Fitting a nanobody to a bacterial DUF1508 protein

A leucine on one strand of a bacterial DUF1508 domain-containing protein meets all three binding loops of the nanobody examined here. Every structure and outcome that follows is a computational prediction, not a measurement.

The target: MAKFVISRSTNAQYYFTFHGDNGERMLLSEMYVTKQSAINGAGAAKAASPYDKNYSRLTASNNQPYFLLKAENGQVLGVSETYSSTYARDTAIDTMKRTAPSASIVDNT

The starting nanobody: QVQLQESGGGLVQAGGSLRLSCAAAGRTSSIYAMGWFRQAPGKEREFVGTMNFIYDSTYYADSVKGRFIISRDNAKNTVYLQMNSLKPEDTAVYYCAADDLRNLTYGTYSYWGQGTQVTVSS

Predicted complex (target, then binder):
Amino acid sequence: MAKFVISRSTNAQYYFTFHGDNGERMLLSEMYVTKQSAINGAGAAKAASPYDKNYSRLTASNNQPYFLLKAENGQVLGVSETYSSTYARDTAIDTMKRTAPSASIVDNT
Amino acid sequence: QVQLQESGGGLVQAGGSLRLSCAAAGRTSSIYAMGWFRQAPGKEREFVGTMNFIYDSTYYADSVKGRFIISRDNAKNTVYLQMNSLKPEDTAVYYCAADDLRNLTYGTYSYWGQGTQVTVSS
Repeated sequence: MAKFVISRSTNAQYYFTFHGDNGERMLLSEMYVTKQSAINGAGAAKAASPYDKNYSRLTASNNQPYFLLKAENGQVLGVSETYSSTYARDTAIDTMKRTAPSASIVDNT
Repeated sequence: QVQLQESGGGLVQAGGSLRLSCAAAGRTSSIYAMGWFRQAPGKEREFVGTMNFIYDSTYYADSVKGRFIISRDNAKNTVYLQMNSLKPEDTAVYYCAADDLRNLTYGTYSYWGQGTQVTVSS
């Protein structure tokens, strides 16, 4: 089941990750000072996730593809892993667009 | 795959300043965060601060907040630690560490430098 997971870092800050149906982490947020901010960030990512315009398709300096999910105001909500090909990256974006809009937010703190 | 090289350590008097550098080389394309740790003799390694390149955010341990500043030179894959108002308690080997996008988690730095000694005399 696809889900947004709220976690606490070793430095006592909070963040969220998005997990696909196979449990693989697909998106990593920034760190937030409060749990509520991380929950709000996950909600923003969920709301942004259906729309292709909110995904920035990027290549790291060694040609490894990745993506960002952005809010409509341009704020980066999350960063993906790097992928072996643009096809794999774009497939992951399609998976997010399909599964993230209805995913639950789970408190794992 | 990624080599981190610290420089800029040395001896400095209390109240003084010192700037450490950490240059990343190799397969740096997926490095999204770099940070600083330190270890004094007989003590556990301690988090100092980190910079996240995706979110342009910094985070510091309470013991150094307001005195230490992390900055980056994007053109050189180099991160700096500006250490101001140094105290004898800041004496330690300072390590640079980096994390990459393959892990998608915080707190598990994948790459480490060899360390640079900072000694603050009273």

That leucine is target L28. The binder reaches it with Y32 from CDR1, Y55 from CDR2, and L104 and Y106 from CDR3, while its I54 and L101 rest against target V79. Each step makes substitutions in the incumbent, the best binder so far.

1. Is S29->G + T105->N worse at binding than the starting nanobody? No, it is predicted to be better, and it becomes the incumbent. In CDR1, the serine rests on target N62, whereas glycine only grazes A60, S61 and N62. In CDR3, asparagine trades faint contact with target Y15 and L28 for packing against R25, while binder L104 loses target M26. Either a more flexible CDR1 or the new R25 contact could account for the gain.

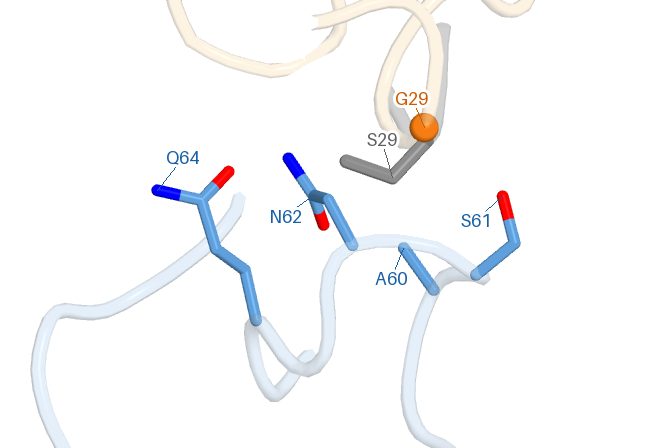
S29->G beside target A60, S61 and N62, with the old side chain gray, the new one orange and target residues blue. Here and below, any dashes link polar atoms that lie close in one sampled model; the text counts only contacts that most of the models share.

2. How would Y55->H + N105->D change the interaction? It would weaken it greatly, by prediction, and no reliable pose emerges. The incumbent's Y55 lies against target S29, E30, V76 and V79 and hydrogen-bonds to the backbone of L28 and V79. The smaller, more polar histidine may cover this patch poorly, though the aspartate could share the blame.

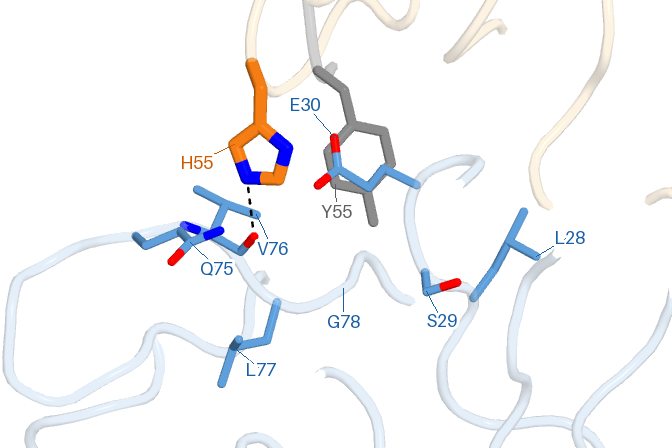
Y55->H among target L28, S29, E30 and V76.

3. How does R102->Y + L104->T compare with the incumbent? It is predicted to fall far short, with no dependable pose. In CDR3, R102 only skims the target, but L104 rests on target L28 and hydrogen-bonds through its backbone to R25. Shortening that leucine is a plausible cause, although it is not tested alone.

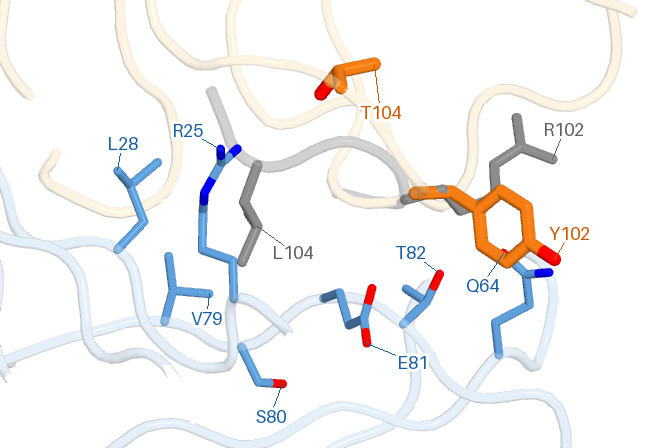
R102->Y + L104->T laid onto the incumbent's pose, near target R25, L28, E81 and T82.

4. Does Y32->V + G107->D bind less well than the incumbent? No, its predicted binding is far better, and both substitutions carry forward. Valine gives up the tyrosine's contact with target L28. In CDR3, where glycine has no lasting contact, aspartate packs against target T10 and hydrogen-bonds to its side chain and backbone. A carboxylate is a good partner for hydroxyl and amide groups, so this new anchor is the likelier explanation.

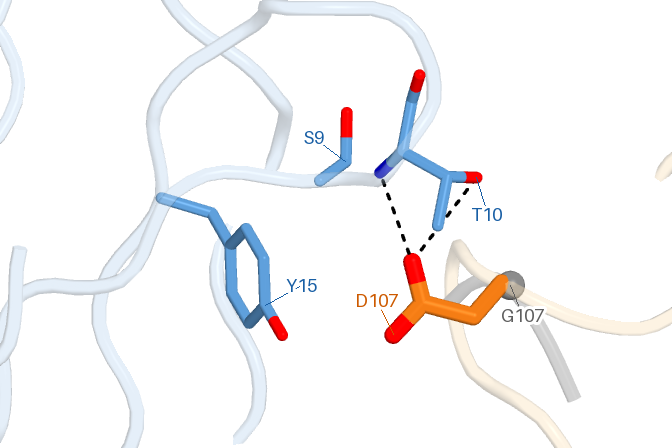
G107->D next to target S9, T10 and Y15.

5. What would G29->S + Y55->R + L101->I do to binding? It is expected to weaken it sharply, leaving no credible pose. Each position has a role in the incumbent: G29 bonds through its backbone to target S61, Y55 covers the patch around target V76, and L101 meets target Y66 and T82. A flexible, charged arginine may be a poor stand-in for the ring, but the effects cannot be separated.

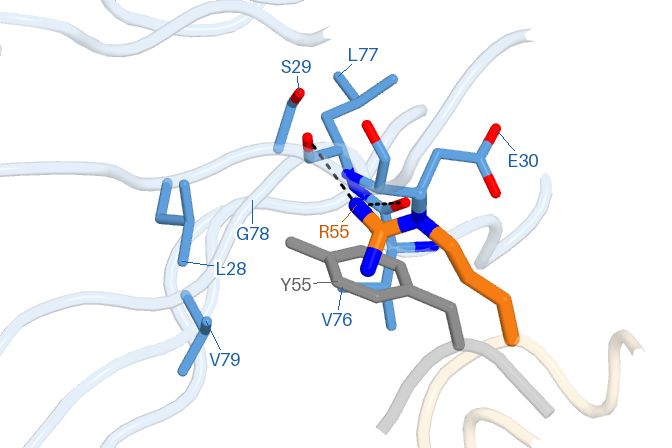
Y55->R near target E30, V76, G78 and V79.

6. How does Y55->Q + L104->Y measure up? It is computed to do far worse, and its placement on the target is uncertain. Glutamine removes the aromatic face at binder position 55, while tyrosine puts a bulky ring where leucine meets target L28. Either could spoil the fit.

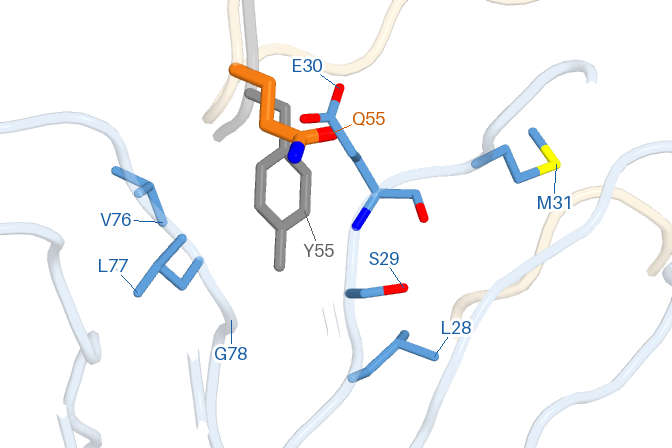
Y55->Q overlaid on the incumbent's pose, with target S29, E30, V76 and G78.

7. Is M34->V + Y55->F a poorer binder than the incumbent? No, it is predicted to be about equal, so the incumbent stays. Binder position 34 has no lasting target contact either way. Phenylalanine loses the tyrosine's hydrogen bonds but keeps its packing on target S29, E30, V76, G78 and V79, and binder L101 picks up target V79. The ring appears to matter more than the hydroxyl.

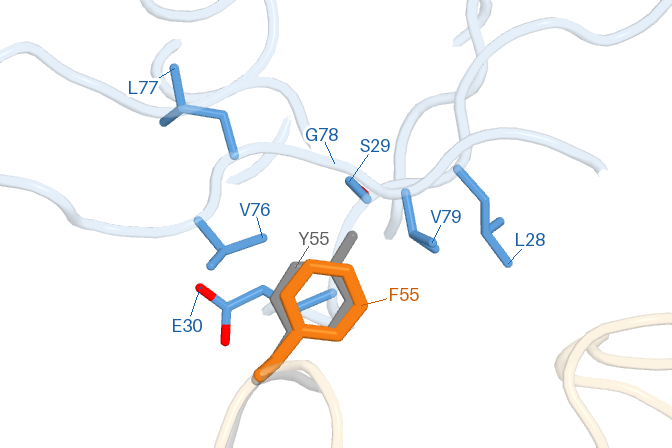
Y55->F against target S29, E30, V76, G78 and V79.

8. How would G29->P + L104->R alter the interaction? It is predicted to weaken it. Proline, which has no backbone NH, loses the hydrogen bond to target S61. Arginine keeps the backbone bond to target R25 but loses the leucine's packing on L28, and it brings a positive charge near another arginine. Both losses may contribute.

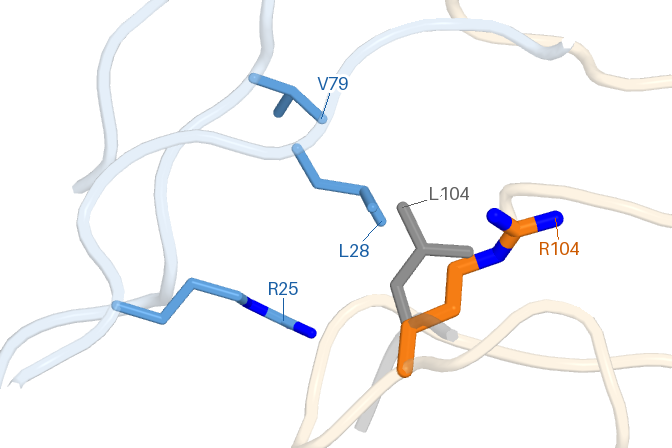
L104->R beside target R25, L28 and V79.

9. How does V32->R + Y55->F + D99->Q fare against the incumbent? It is predicted to outperform it, and it takes over. Arginine restores contact between binder position 32 and target L28, perhaps through its long hydrocarbon stem. F55 keeps the ring's packing, and position 99 in CDR3 still has no steady contact. Binder Y59 moves from target M31 to Q13 and the N11 backbone, while binder L101 gains target V79. No single substitution can claim the credit.

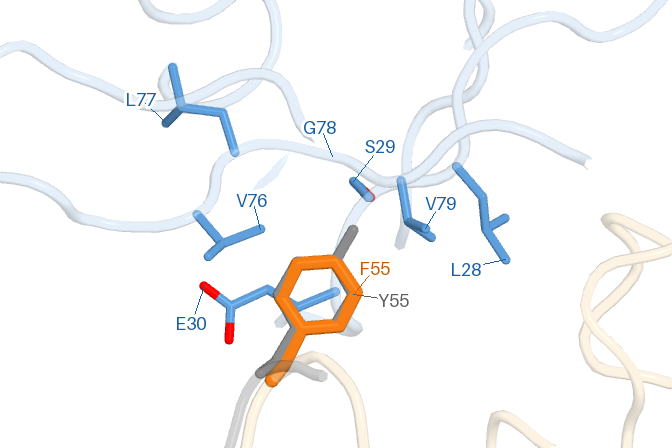
Y55->F with target L28, S29, E30, V76 and V79.

10. Is F55->R + D107->G worse than the new incumbent? Yes, it is predicted to be far worse, with no trustworthy pose. The binder gives up both the ring against target V76 and V79 and the carboxylate that holds target T10, so either loss might be responsible.

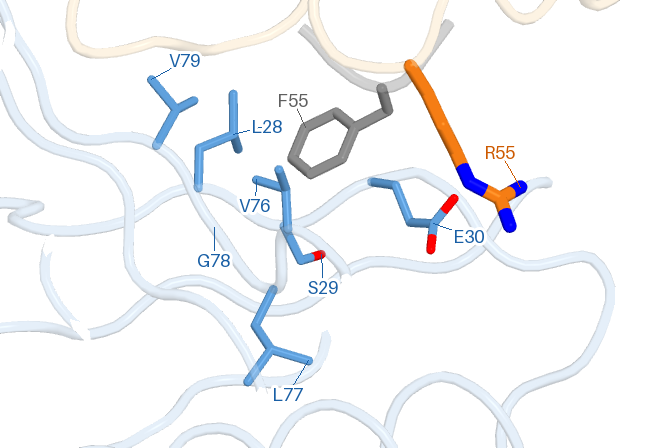
F55->R placed on the incumbent's pose, near target E30, V76 and V79.

11. What would Y59->V + D107->L do to the interaction? It would weaken it, as modelled. In CDR2, valine still touches target N11 and Q13 and adds M31, but loses the hydrogen bond to the N11 backbone. Leucine stays against target S9 and T10 without the aspartate's hydrogen bonds. Nonpolar contact alone seems a poor match for this polar stretch of the target.

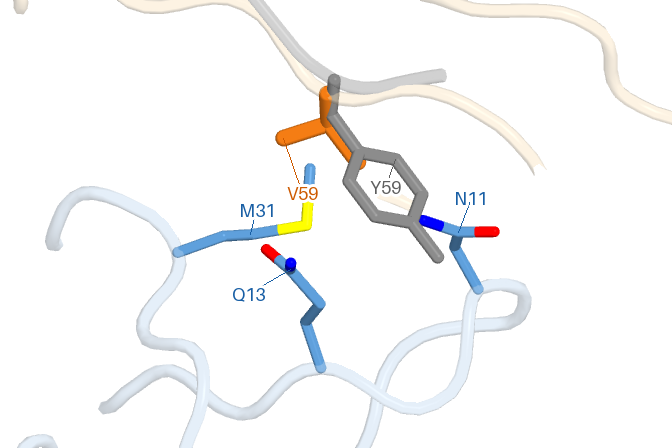
Y59->V beside target N11, Q13 and M31.

12. Where does L101->Y + L104->K + Y106->I stand relative to the incumbent? Its predicted binding is far poorer, and the pose shifts. Y101 trades target Y66 and V79 for a hydrogen bond and packing with N62. K104 retains only the backbone bond to target R25, losing the leucine's broad contact with R25 through L28, S80 and E81. I106 keeps target Y15 and M31 but lets go of L28, S29 and E30. This widespread loss of CDR3 packing probably explains the drop.

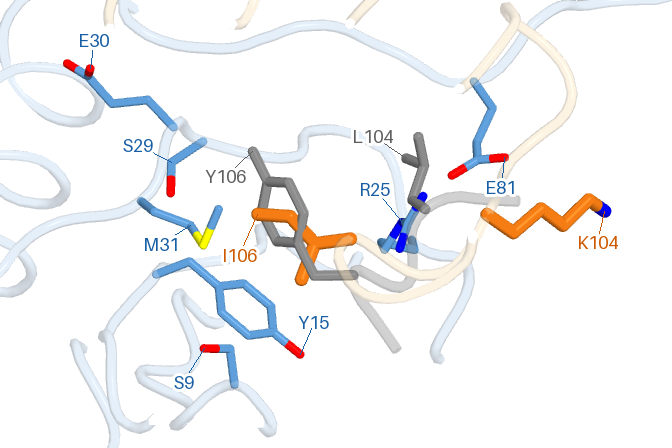
L104->K + Y106->I with target Y15, R25, S29, E30 and M31.

13. Does G29->S + D107->G bind worse than the incumbent? Yes, much worse in the prediction. Serine adds hydrogen bonding and packing at target S61, but glycine leaves target S9 and T10 behind, and binder L101 slips off target V79. The extra contact in CDR1 apparently cannot make up for the missing aspartate.

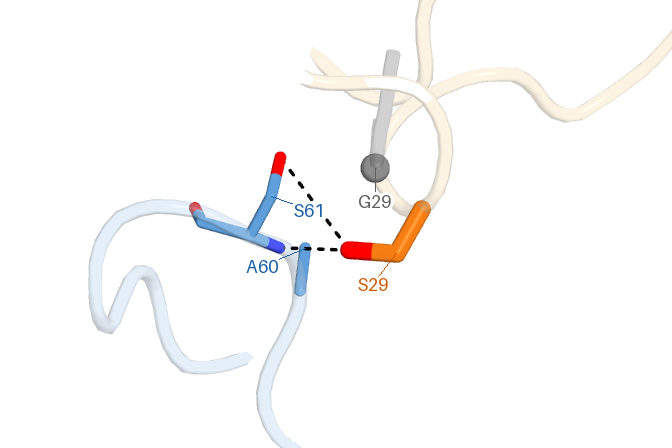
G29->S next to target A60 and S61.

14. How would G29->M + D107->P affect binding? It is expected to weaken it severely. Methionine preserves the backbone bond to target S61. Proline abandons target T10 for Y15 and M31, and the neighboring binder Y106 loses target L28 and its bond to the S29 backbone. Besides removing the carboxylate, proline may distort CDR3.

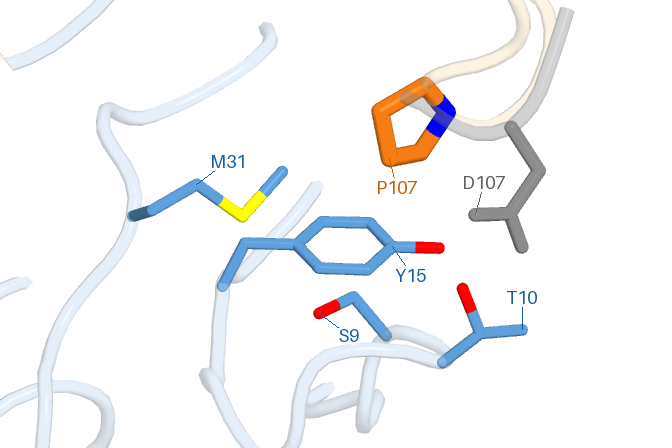
D107->P among target S9, T10, Y15 and M31.

15. How does S30->D + F55->Y compare with the incumbent? It is predicted to roughly match it and is not kept. Binder position 30, in CDR1, only brushes the target with either side chain. Tyrosine regains hydrogen bonds to the backbone of target L28 and V79 but loses G78, and binder L101 adds a backbone bond to target T82. The added bonds bring no evident benefit.

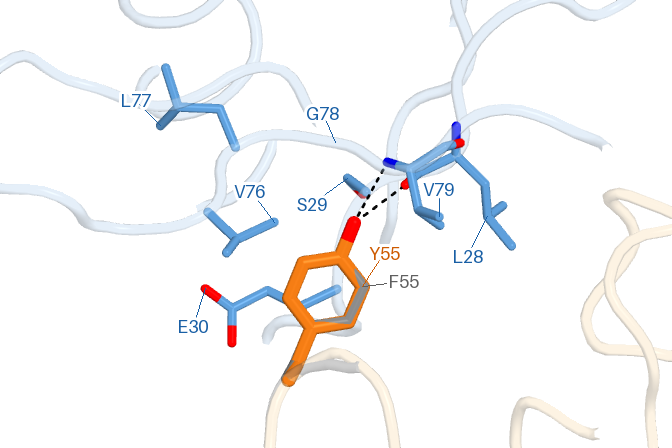
F55->Y beside target L28, V76, G78 and V79.

16. Is F55->Y + N105->D the weaker binder? No, it is computed to be about equivalent, and the incumbent remains. Tyrosine makes the same exchange as before, while aspartate lightly touches target Y15, R25 and L28. Since N105->D is tolerated here, histidine becomes the stronger suspect in step 2, though the surrounding design has changed.

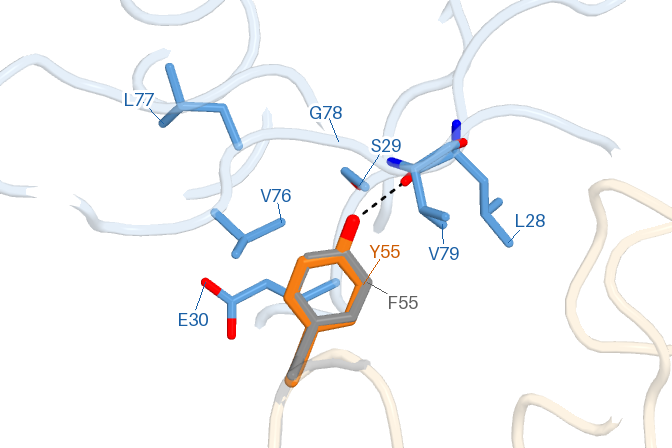
F55->Y near target L28, S29, E30 and V79.

17. What would I54->F + L101->V do to the interaction? It is predicted to weaken it greatly. In CDR2, phenylalanine keeps target V79 and adds Y66, while the shorter valine in CDR3 loses both and holds only T82. Binder Y59 also loses its bond to the target N11 backbone. The larger ring may crowd this hydrophobic patch, or the valine may leave it underfilled.

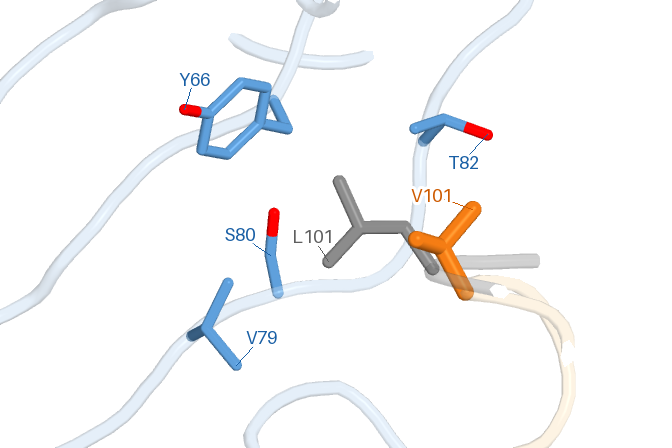
L101->V with target Y66, V79, S80 and T82.

18. How does R32->Y + A33->G fare? Its predicted binding is about level with the incumbent's, so it is not adopted. Tyrosine rests on target L28 as arginine does, and binder position 33 makes no steady contact either way. Reaching the leucine seems to matter more at position 32 than carrying a charge.

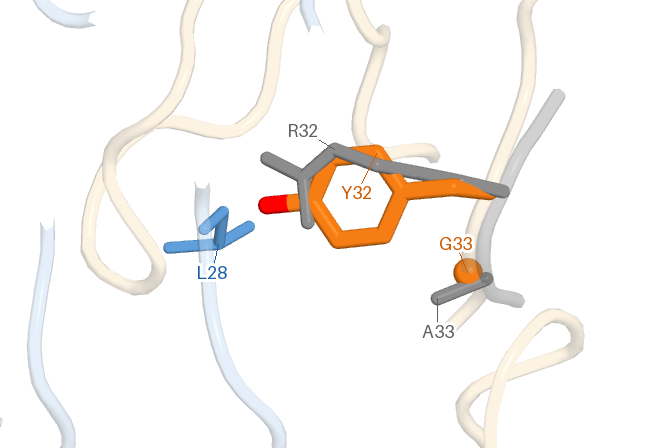
R32->Y + A33->G near target L28.

The best design overall is the one from step 9, with a confidently modelled interface and far better predicted binding than the start. Its net substitutions are S29->G + Y32->R + Y55->F + D99->Q + T105->N + G107->D.

Its sequence: QVQLQESGGGLVQAGGSLRLSCAAAGRTGSIRAMGWFRQAPGKEREFVGTMNFIFDSTYYADSVKGRFIISRDNAKNTVYLQMNSLKPEDTAVYYCAAQDLRNLNYDTYSYWGQGTQVTVSS

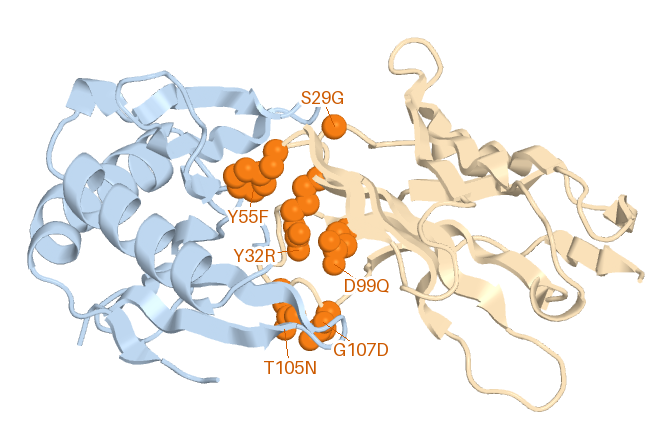
The final complex, with the target pale blue, the binder pale orange and side chains that differ from the start as orange spheres.

What does this target want from a binder? Because substitutions always come in groups here, each preference is an inference. The predictions favor hydrophobic and aromatic packing around target L28 and V79. On the binder, that means phenylalanine or tyrosine at 55, leucines at 101 and 104, isoleucine at 54 and tyrosine at 106. At the target's polar T10 and N11 loop, they favor hydrogen-bonding partners, especially aspartate at binder position 107, along with tyrosine at 59.

The predictions leave more freedom at the binder's edges: arginine or tyrosine serves at 32, and positions 30 and 105 accept aspartate. Glycine is the best-supported choice at 29, though its own effect is unresolved. They disfavor designs that put histidine, glutamine or arginine at 55, replace either CDR3 leucine, or remove the aspartate that holds target T10.